# Changes to a minibinder against an NlpC/P60 family peptidase

Target, an NlpC/P60 family peptidase from Alphaproteobacteria: MAPTRAALVAEARGWIGTPYHHQASRRGAGCDCFGLVRGVWRAFYGPEPVAVPAYTKDWGDVTGVETMLDSARAHLVERAVSEREPGDVLVFRMRRGIAKHAGILTGEATFVHATERAVVAEVPLDPFWRGRIAAVFSFPGVE

Starting minibinder, 70 residues: MKYTKEEFEIAYRLVKEGHKNGLAKKSLKVKGKFALSQWDKYKKAGKVKLSVDDFFDLFMAIDKELEKLN

The site is mostly a stretch of target loop, running from about G17 to G30, together with R38 from a helix. The binder meets it with two helices. On binder helix 2, L28 rests against target G28 and A29, K29 lies along target P19, and L36 and D40 both reach target H21, the first by packing and the second by a hydrogen bond.

On binder helix 3, V52 sits against target Q23 and A24, and F56 against target R26 and A29. Binder D53 lies beside target A24 and S25 and forms salt bridges with R26 and R38, while binder D57 also pairs with R26.

All structures here, and every gain, loss or lack of effect, are computed estimates rather than measurements. Each mutant is made from the running best, initially the starting design, and is compared with it.

## Mutant 1: D53A

D53A, in binder helix 3, is predicted to impair binding severely. The aspartate fits against target A24, S25 and R26, hydrogen-bonds to the S25 backbone and pairs its negative charge with R26 and R38. Alanine's methyl group can make none of these polar interactions, which probably explains why the mutant cannot be placed on the target with confidence. D53 stays.

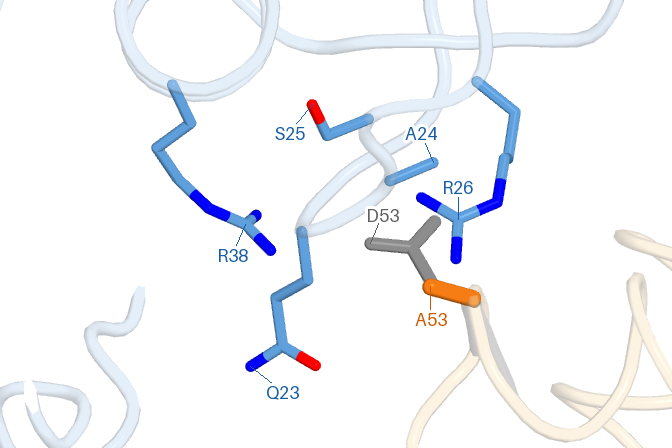
D53A laid onto the earlier design's pose, with the old side chain in gray, the new one in orange, and target Q23, A24, S25, R26 and R38 in blue. Throughout, dashed lines are the polar contacts of just the one model drawn; the text follows the consensus of the predictions, so the two can differ.

## Mutant 2: L28S

L28S, in binder helix 2, is inferior by the score. Leucine covers target G28 and A29, small residues that leave the loop's backbone accessible. With serine there is no reliable model of the complex. Its side chain may simply be too short to reach that surface, and the change is dropped.

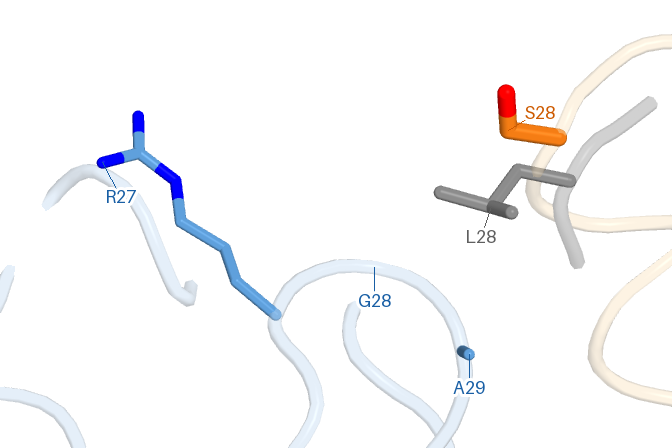
L28S beside target R27, G28 and A29.

## Mutant 3: E65K

E65K, a charge reversal in binder helix 3, is predicted to improve binding. Neither the glutamate nor the lysine touches the target consistently, so the contacts do not explain the gain. An effect on the binder's overall charge or on its own helix is possible. This mutant becomes the running best.

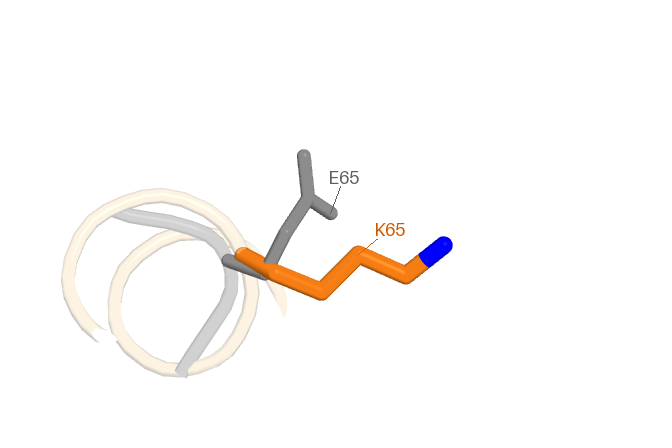
E65K, with no target residue near enough to be drawn.

## Mutant 4: D53H

With D53H, the binder is far inferior to the running best by the score. Histidine can form hydrogen bonds, but it is bulkier than aspartate and has no negative charge to offer target R26 and R38. The binding mode becomes uncertain, which suggests that polarity alone is not enough here.

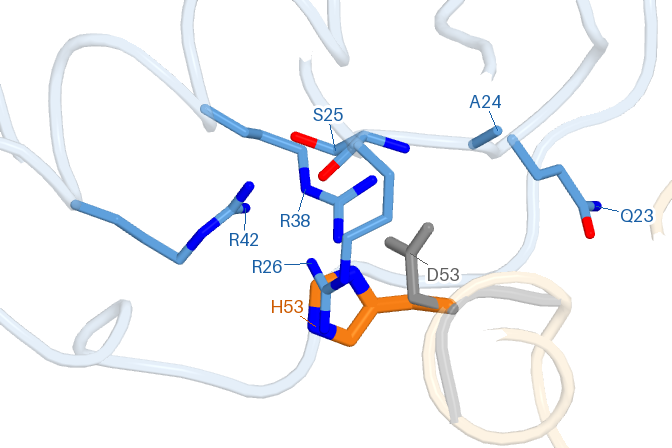
D53H overlaid on the earlier pose, near target S25, R26, R38 and R42.

## Mutant 5: D53K

D53K is predicted to impair binding greatly. It puts a long, positive side chain where aspartate pairs with target R26 and R38. Repulsion from these arginines is a likely addition to the cost of losing the salt bridges, and no dependable arrangement of the complex emerges.

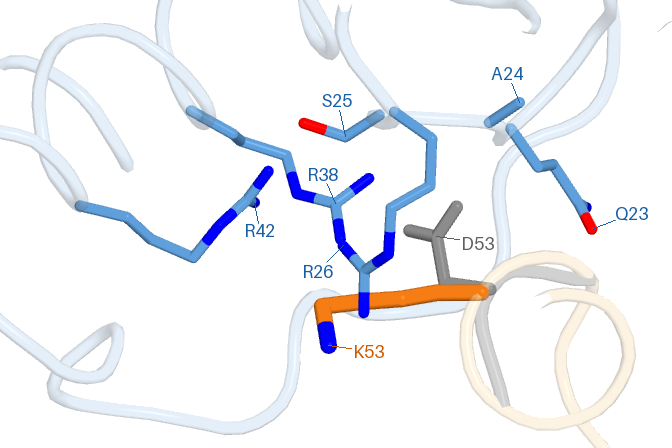
D53K set onto the earlier pose, with target A24, S25, R26, R38 and R42.

## Mutant 6: D57M

D57M, one turn along helix 3 from D53, is far inferior by the score. Binder D57 forms a salt bridge with target R26, which a neutral methionine cannot do. The mutant's position on the target is unresolved, suggesting that this charge pair matters even with D53 still present.

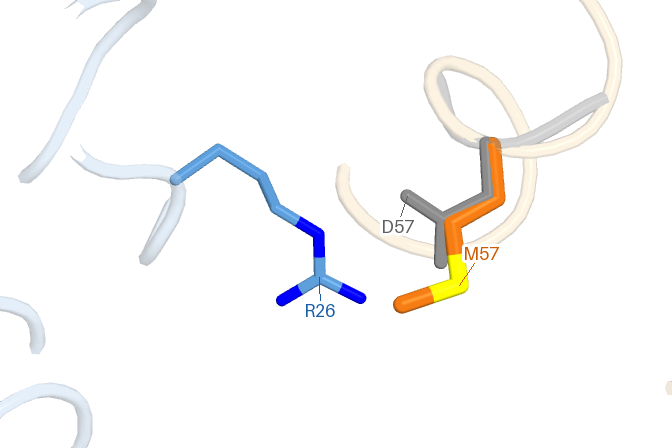
D57M superimposed on the earlier pose, next to target R26.

## Mutant 7: K33Y and D40Q

Together, K33Y and D40Q in binder helix 2 are predicted to impair binding sharply. In the running best, K33 only grazes target A29, while D40 hydrogen-bonds to target H21. The mutant has no trustworthy placement. The longer, neutral glutamine may disturb the hydrogen bond, or the tyrosine ring may crowd the interface, but the two effects cannot be separated. Neither change is kept.

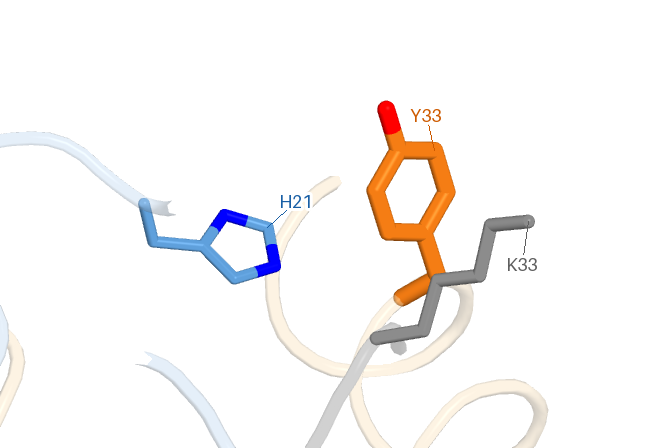
K33Y, shown with target H21.

## Mutant 8: L36Q and D53E

The pairing of L36Q with D53E is far inferior by the score. L36Q puts a polar amide where leucine lies against the ring of target H21. D53E keeps the charge that pairs with target R26 and R38 but carries it on a longer side chain. The complex is too uncertain to give new contacts, and this mutant alone cannot show which change is responsible.

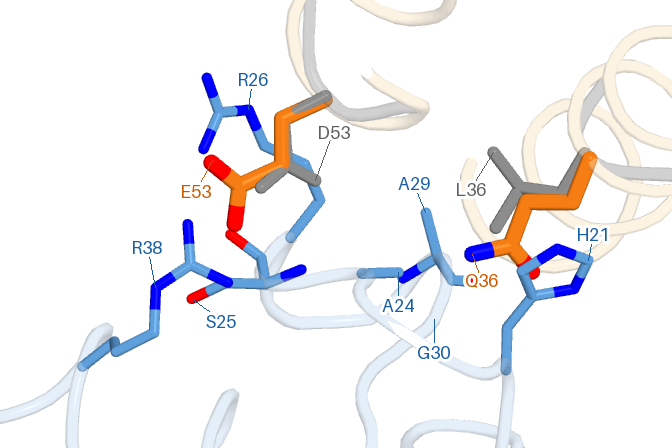
L36Q and D53E laid onto the earlier pose, among target H21, A24, S25, R26, A29, G30 and R38.

## Mutant 9: D53E

D53E on its own is predicted to impair binding severely, so the previous loss need not involve L36Q. Glutamate is only one methylene longer than aspartate, yet the binder no longer settles into a clear position. The likely lesson is geometric: aspartate holds its carboxylate at a distance that suits the target's S25 backbone, R26 and R38 all at once.

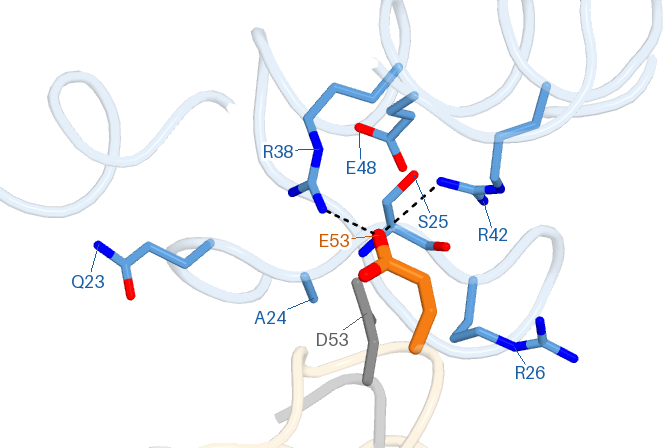
D53E with target Q23, A24, S25, R26, R38, R42 and E48.

## Mutant 10: D40N and D53F

By the score, D40N combined with D53F is far inferior to the running best. Asparagine keeps the size of D40, the partner of target H21, but loses its charge. Phenylalanine brings a large nonpolar ring to the place where D53 meets the target's arginines. No reliable binding mode is found. The single changes at position 53 suggest that D53F could be enough to cause this, leaving the effect of D40N unknown.

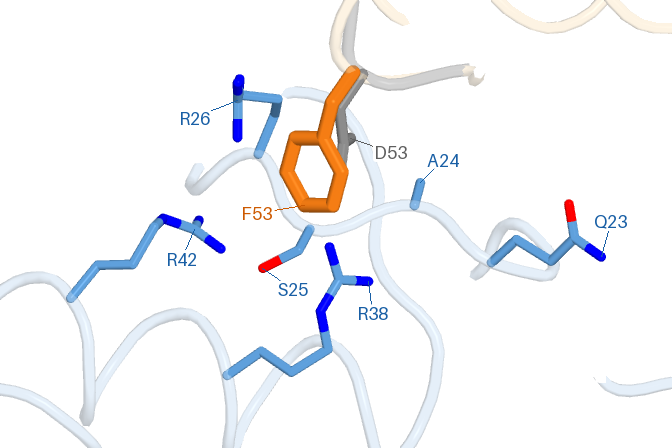
D53F overlaid on the earlier pose, near target S25, R26, R38 and R42.

## Mutant 11: D57W

D57W is predicted to impair binding greatly. A tryptophan ring can in principle stack against arginine, but no convincing complex appears in which it replaces the salt bridge to target R26. Taken with D57M, this suggests that a larger nonpolar surface is a poor substitute for negative charge at binder position 57.

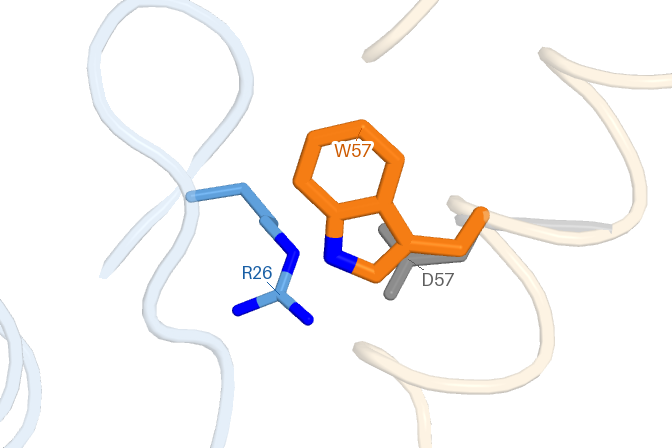
D57W placed on the earlier pose, alongside target R26.

## Mutant 12: F56H

F56H, in binder helix 3, leaves the design far inferior by the score. Phenylalanine lies against target R26 and A29, adding nonpolar contact beside the salt bridges. Histidine keeps a ring, but a smaller and more polar one that probably suits this patch less well. Where the mutant would sit is unclear.

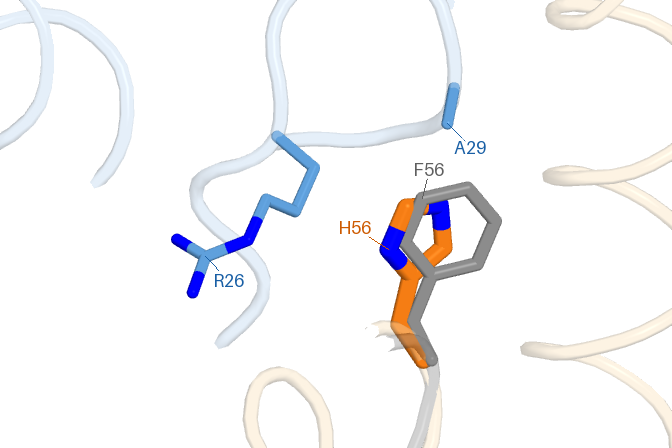
F56H superimposed on the earlier pose, with target R26 and A29.

## Mutant 13: W39L

W39L, in binder helix 2, is predicted to impair binding sharply. The tryptophan only brushes target H21 and Q23, so its direct contacts hardly account for the size of the loss or for the mutant's uncertain placement. The large ring may support the binder's fold or hold neighboring side chains in position.

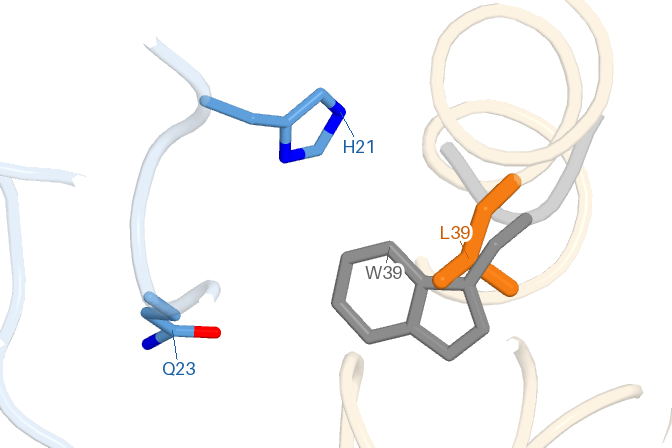
W39L near target H21 and Q23.

## Mutant 14: F56V

F56V is inferior by the score. Valine still packs against target R26 but loses the contact that phenylalanine makes with A29. The loss is milder than with histidine, consistent with a position that prefers a nonpolar side chain, ideally one that spans both target residues. The running best still carries only E65K.

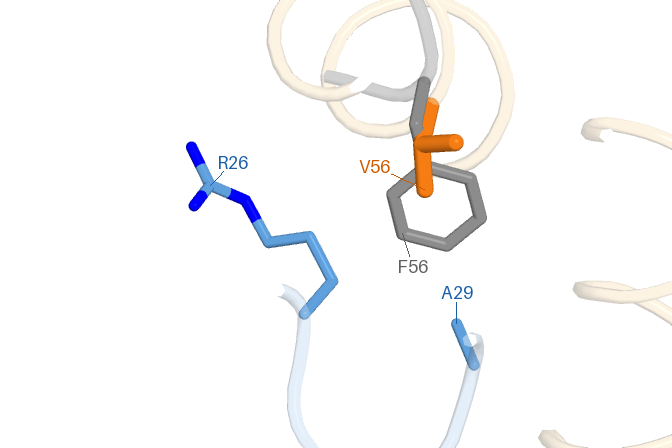
F56V facing target R26 and A29.

## Mutant 15: L28K

L28K is predicted to improve binding. Lysine gives up leucine's contact with target G28, keeps the packing against A29 and adds a hydrogen bond to the backbone of target R27. Its long hydrocarbon stem can stand in for leucine while its amino group reaches a polar partner. That combination may be why it helps where the short serine does not. L28K joins E65K in the running best.

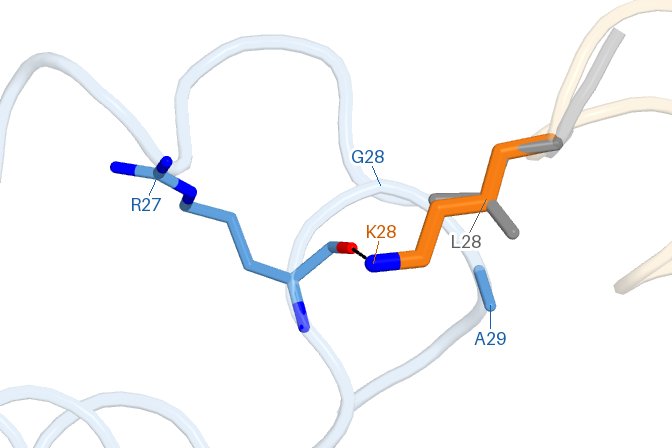
L28K beside target R27, G28 and A29.

## Mutant 16: K29S and K33F

K29S with K33F, both in binder helix 2, is far inferior by the score. Serine still lies against target P19, and phenylalanine grazes target A29 as lysine does. The binder even gains a backbone hydrogen bond between its L36 and target H21, along with packing of W39 against H21.

These contacts do not explain the loss. Removing two lysines alters the binder's charge, and serine tends to weaken helices, but neither change is tested alone. Both lysines stay.

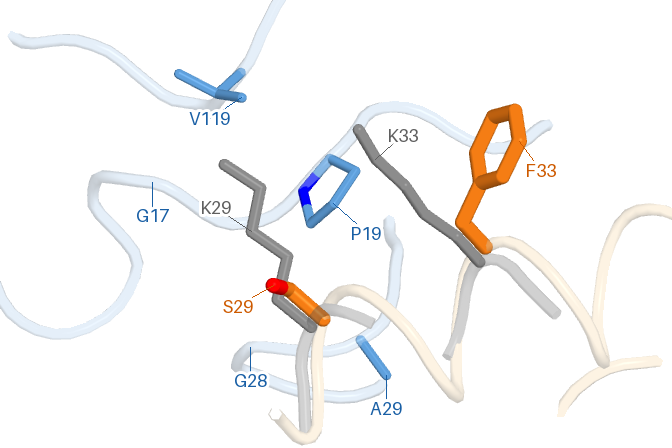
K29S and K33F with target G17, P19, G28, A29 and V119.

## Mutant 17: D53W and F56W

The combination of D53W and F56W is predicted to impair binding severely. It removes the salt bridges from D53 to target R26 and R38 and enlarges the ring that covers R26 and A29. Two tryptophans a turn apart may also crowd the loop, and the binder has no well-defined position. Losing D53 could be sufficient, so little can be said about F56W itself.

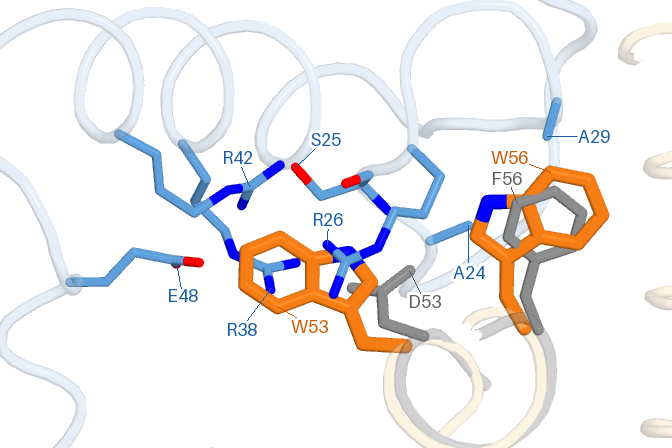
D53W and F56W laid onto the earlier pose, around target A24, S25, R26, A29 and R38.

## Mutant 18: V30A and L36F

V30A with L36F, both in binder helix 2, is superior by the score. Leucine at position 36 packs only against target H21, whereas phenylalanine also reaches A24, A29 and G30. A broad, flat ring is well suited to lying against a histidine and a group of small residues.

Binder position 30 makes no consistent target contact as either valine or alanine. The wider packing is a plausible source of the gain, although the two changes are not tested separately. Both enter the running best.

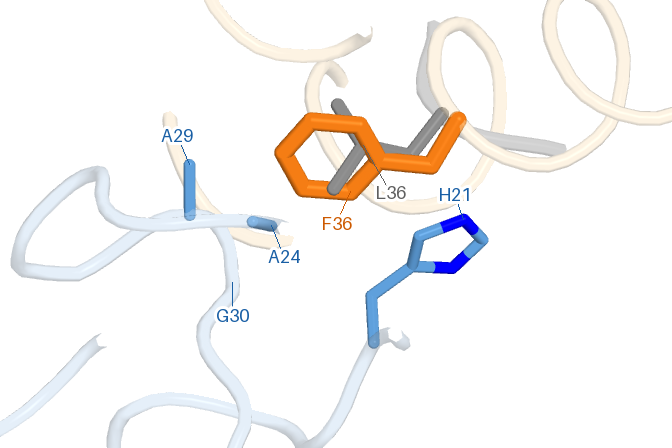
L36F among target H21, A24, A29 and G30.

## Mutant 19: D40Y and F56Q

Making D40Y and F56Q together is predicted to impair binding greatly. A bulky tyrosine replaces the aspartate that hydrogen-bonds to target H21, and a polar glutamine replaces the ring against target R26 and A29. The complex cannot be modelled with confidence. A cost from F56Q would fit the other results at position 56, but D40Y may contribute too. Neither is carried forward.

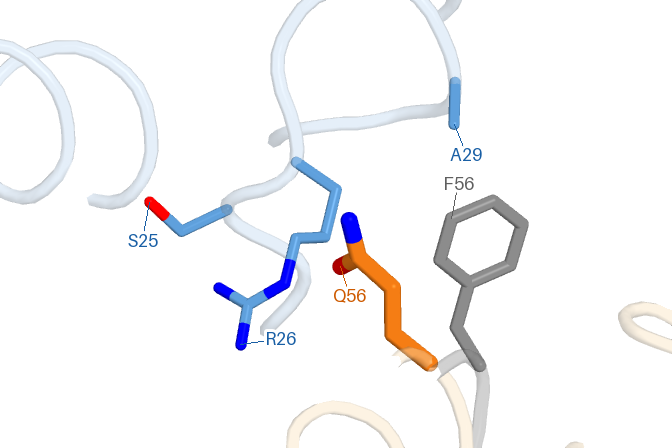
F56Q overlaid on the earlier pose, with target S25, R26 and A29.

## The final design: L28K, V30A, L36F and E65K

The best design overall is mutant 18: MKYTKEEFEIAYRLVKEGHKNGLAKKSKKAKGKFAFSQWDKYKKAGKVKLSVDDFFDLFMAIDKKLEKLN

It is far superior to the starting design by the score, and its interface is predicted with confidence. Helix 3 keeps its original contacts, while helix 2 adds a hydrogen bond to the target's R27 backbone and wider packing around binder F36.

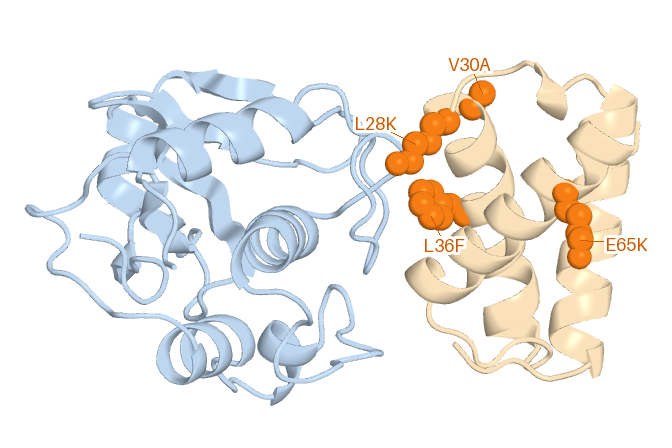
The whole final complex, with the target in pale blue, the binder in pale orange and the side chains that differ from the start as orange spheres.

## What this target wants from a binder

The predictions favor aspartates at binder positions 53 and 57, facing the target's arginines. D53 appears to need both its charge and its short reach to engage R26, R38 and the S25 backbone, since even glutamate is far inferior. Beside these acids, phenylalanine is preferred at position 56, where it spans target R26 and A29.

On helix 2, the favored design has a long side chain with a hydrogen-bond donor at position 28 and an aromatic ring at position 36, the latter tested only together with V30A. Binder K29, D40 and V52 complete the interface at target P19, H21 and Q23 with A24, respectively, though no mutant isolates their contributions. Binder W39 and K65 are also favored, despite little or no direct contact.

The predictions argue against replacing D53, trading the charge of D57 for nonpolar bulk, making position 56 smaller or more polar, shortening position 28 to serine, or reducing W39 to leucine. They favor keeping the acidic and aromatic face of helix 3 intact while extending the reach of helix 2 over the target loop.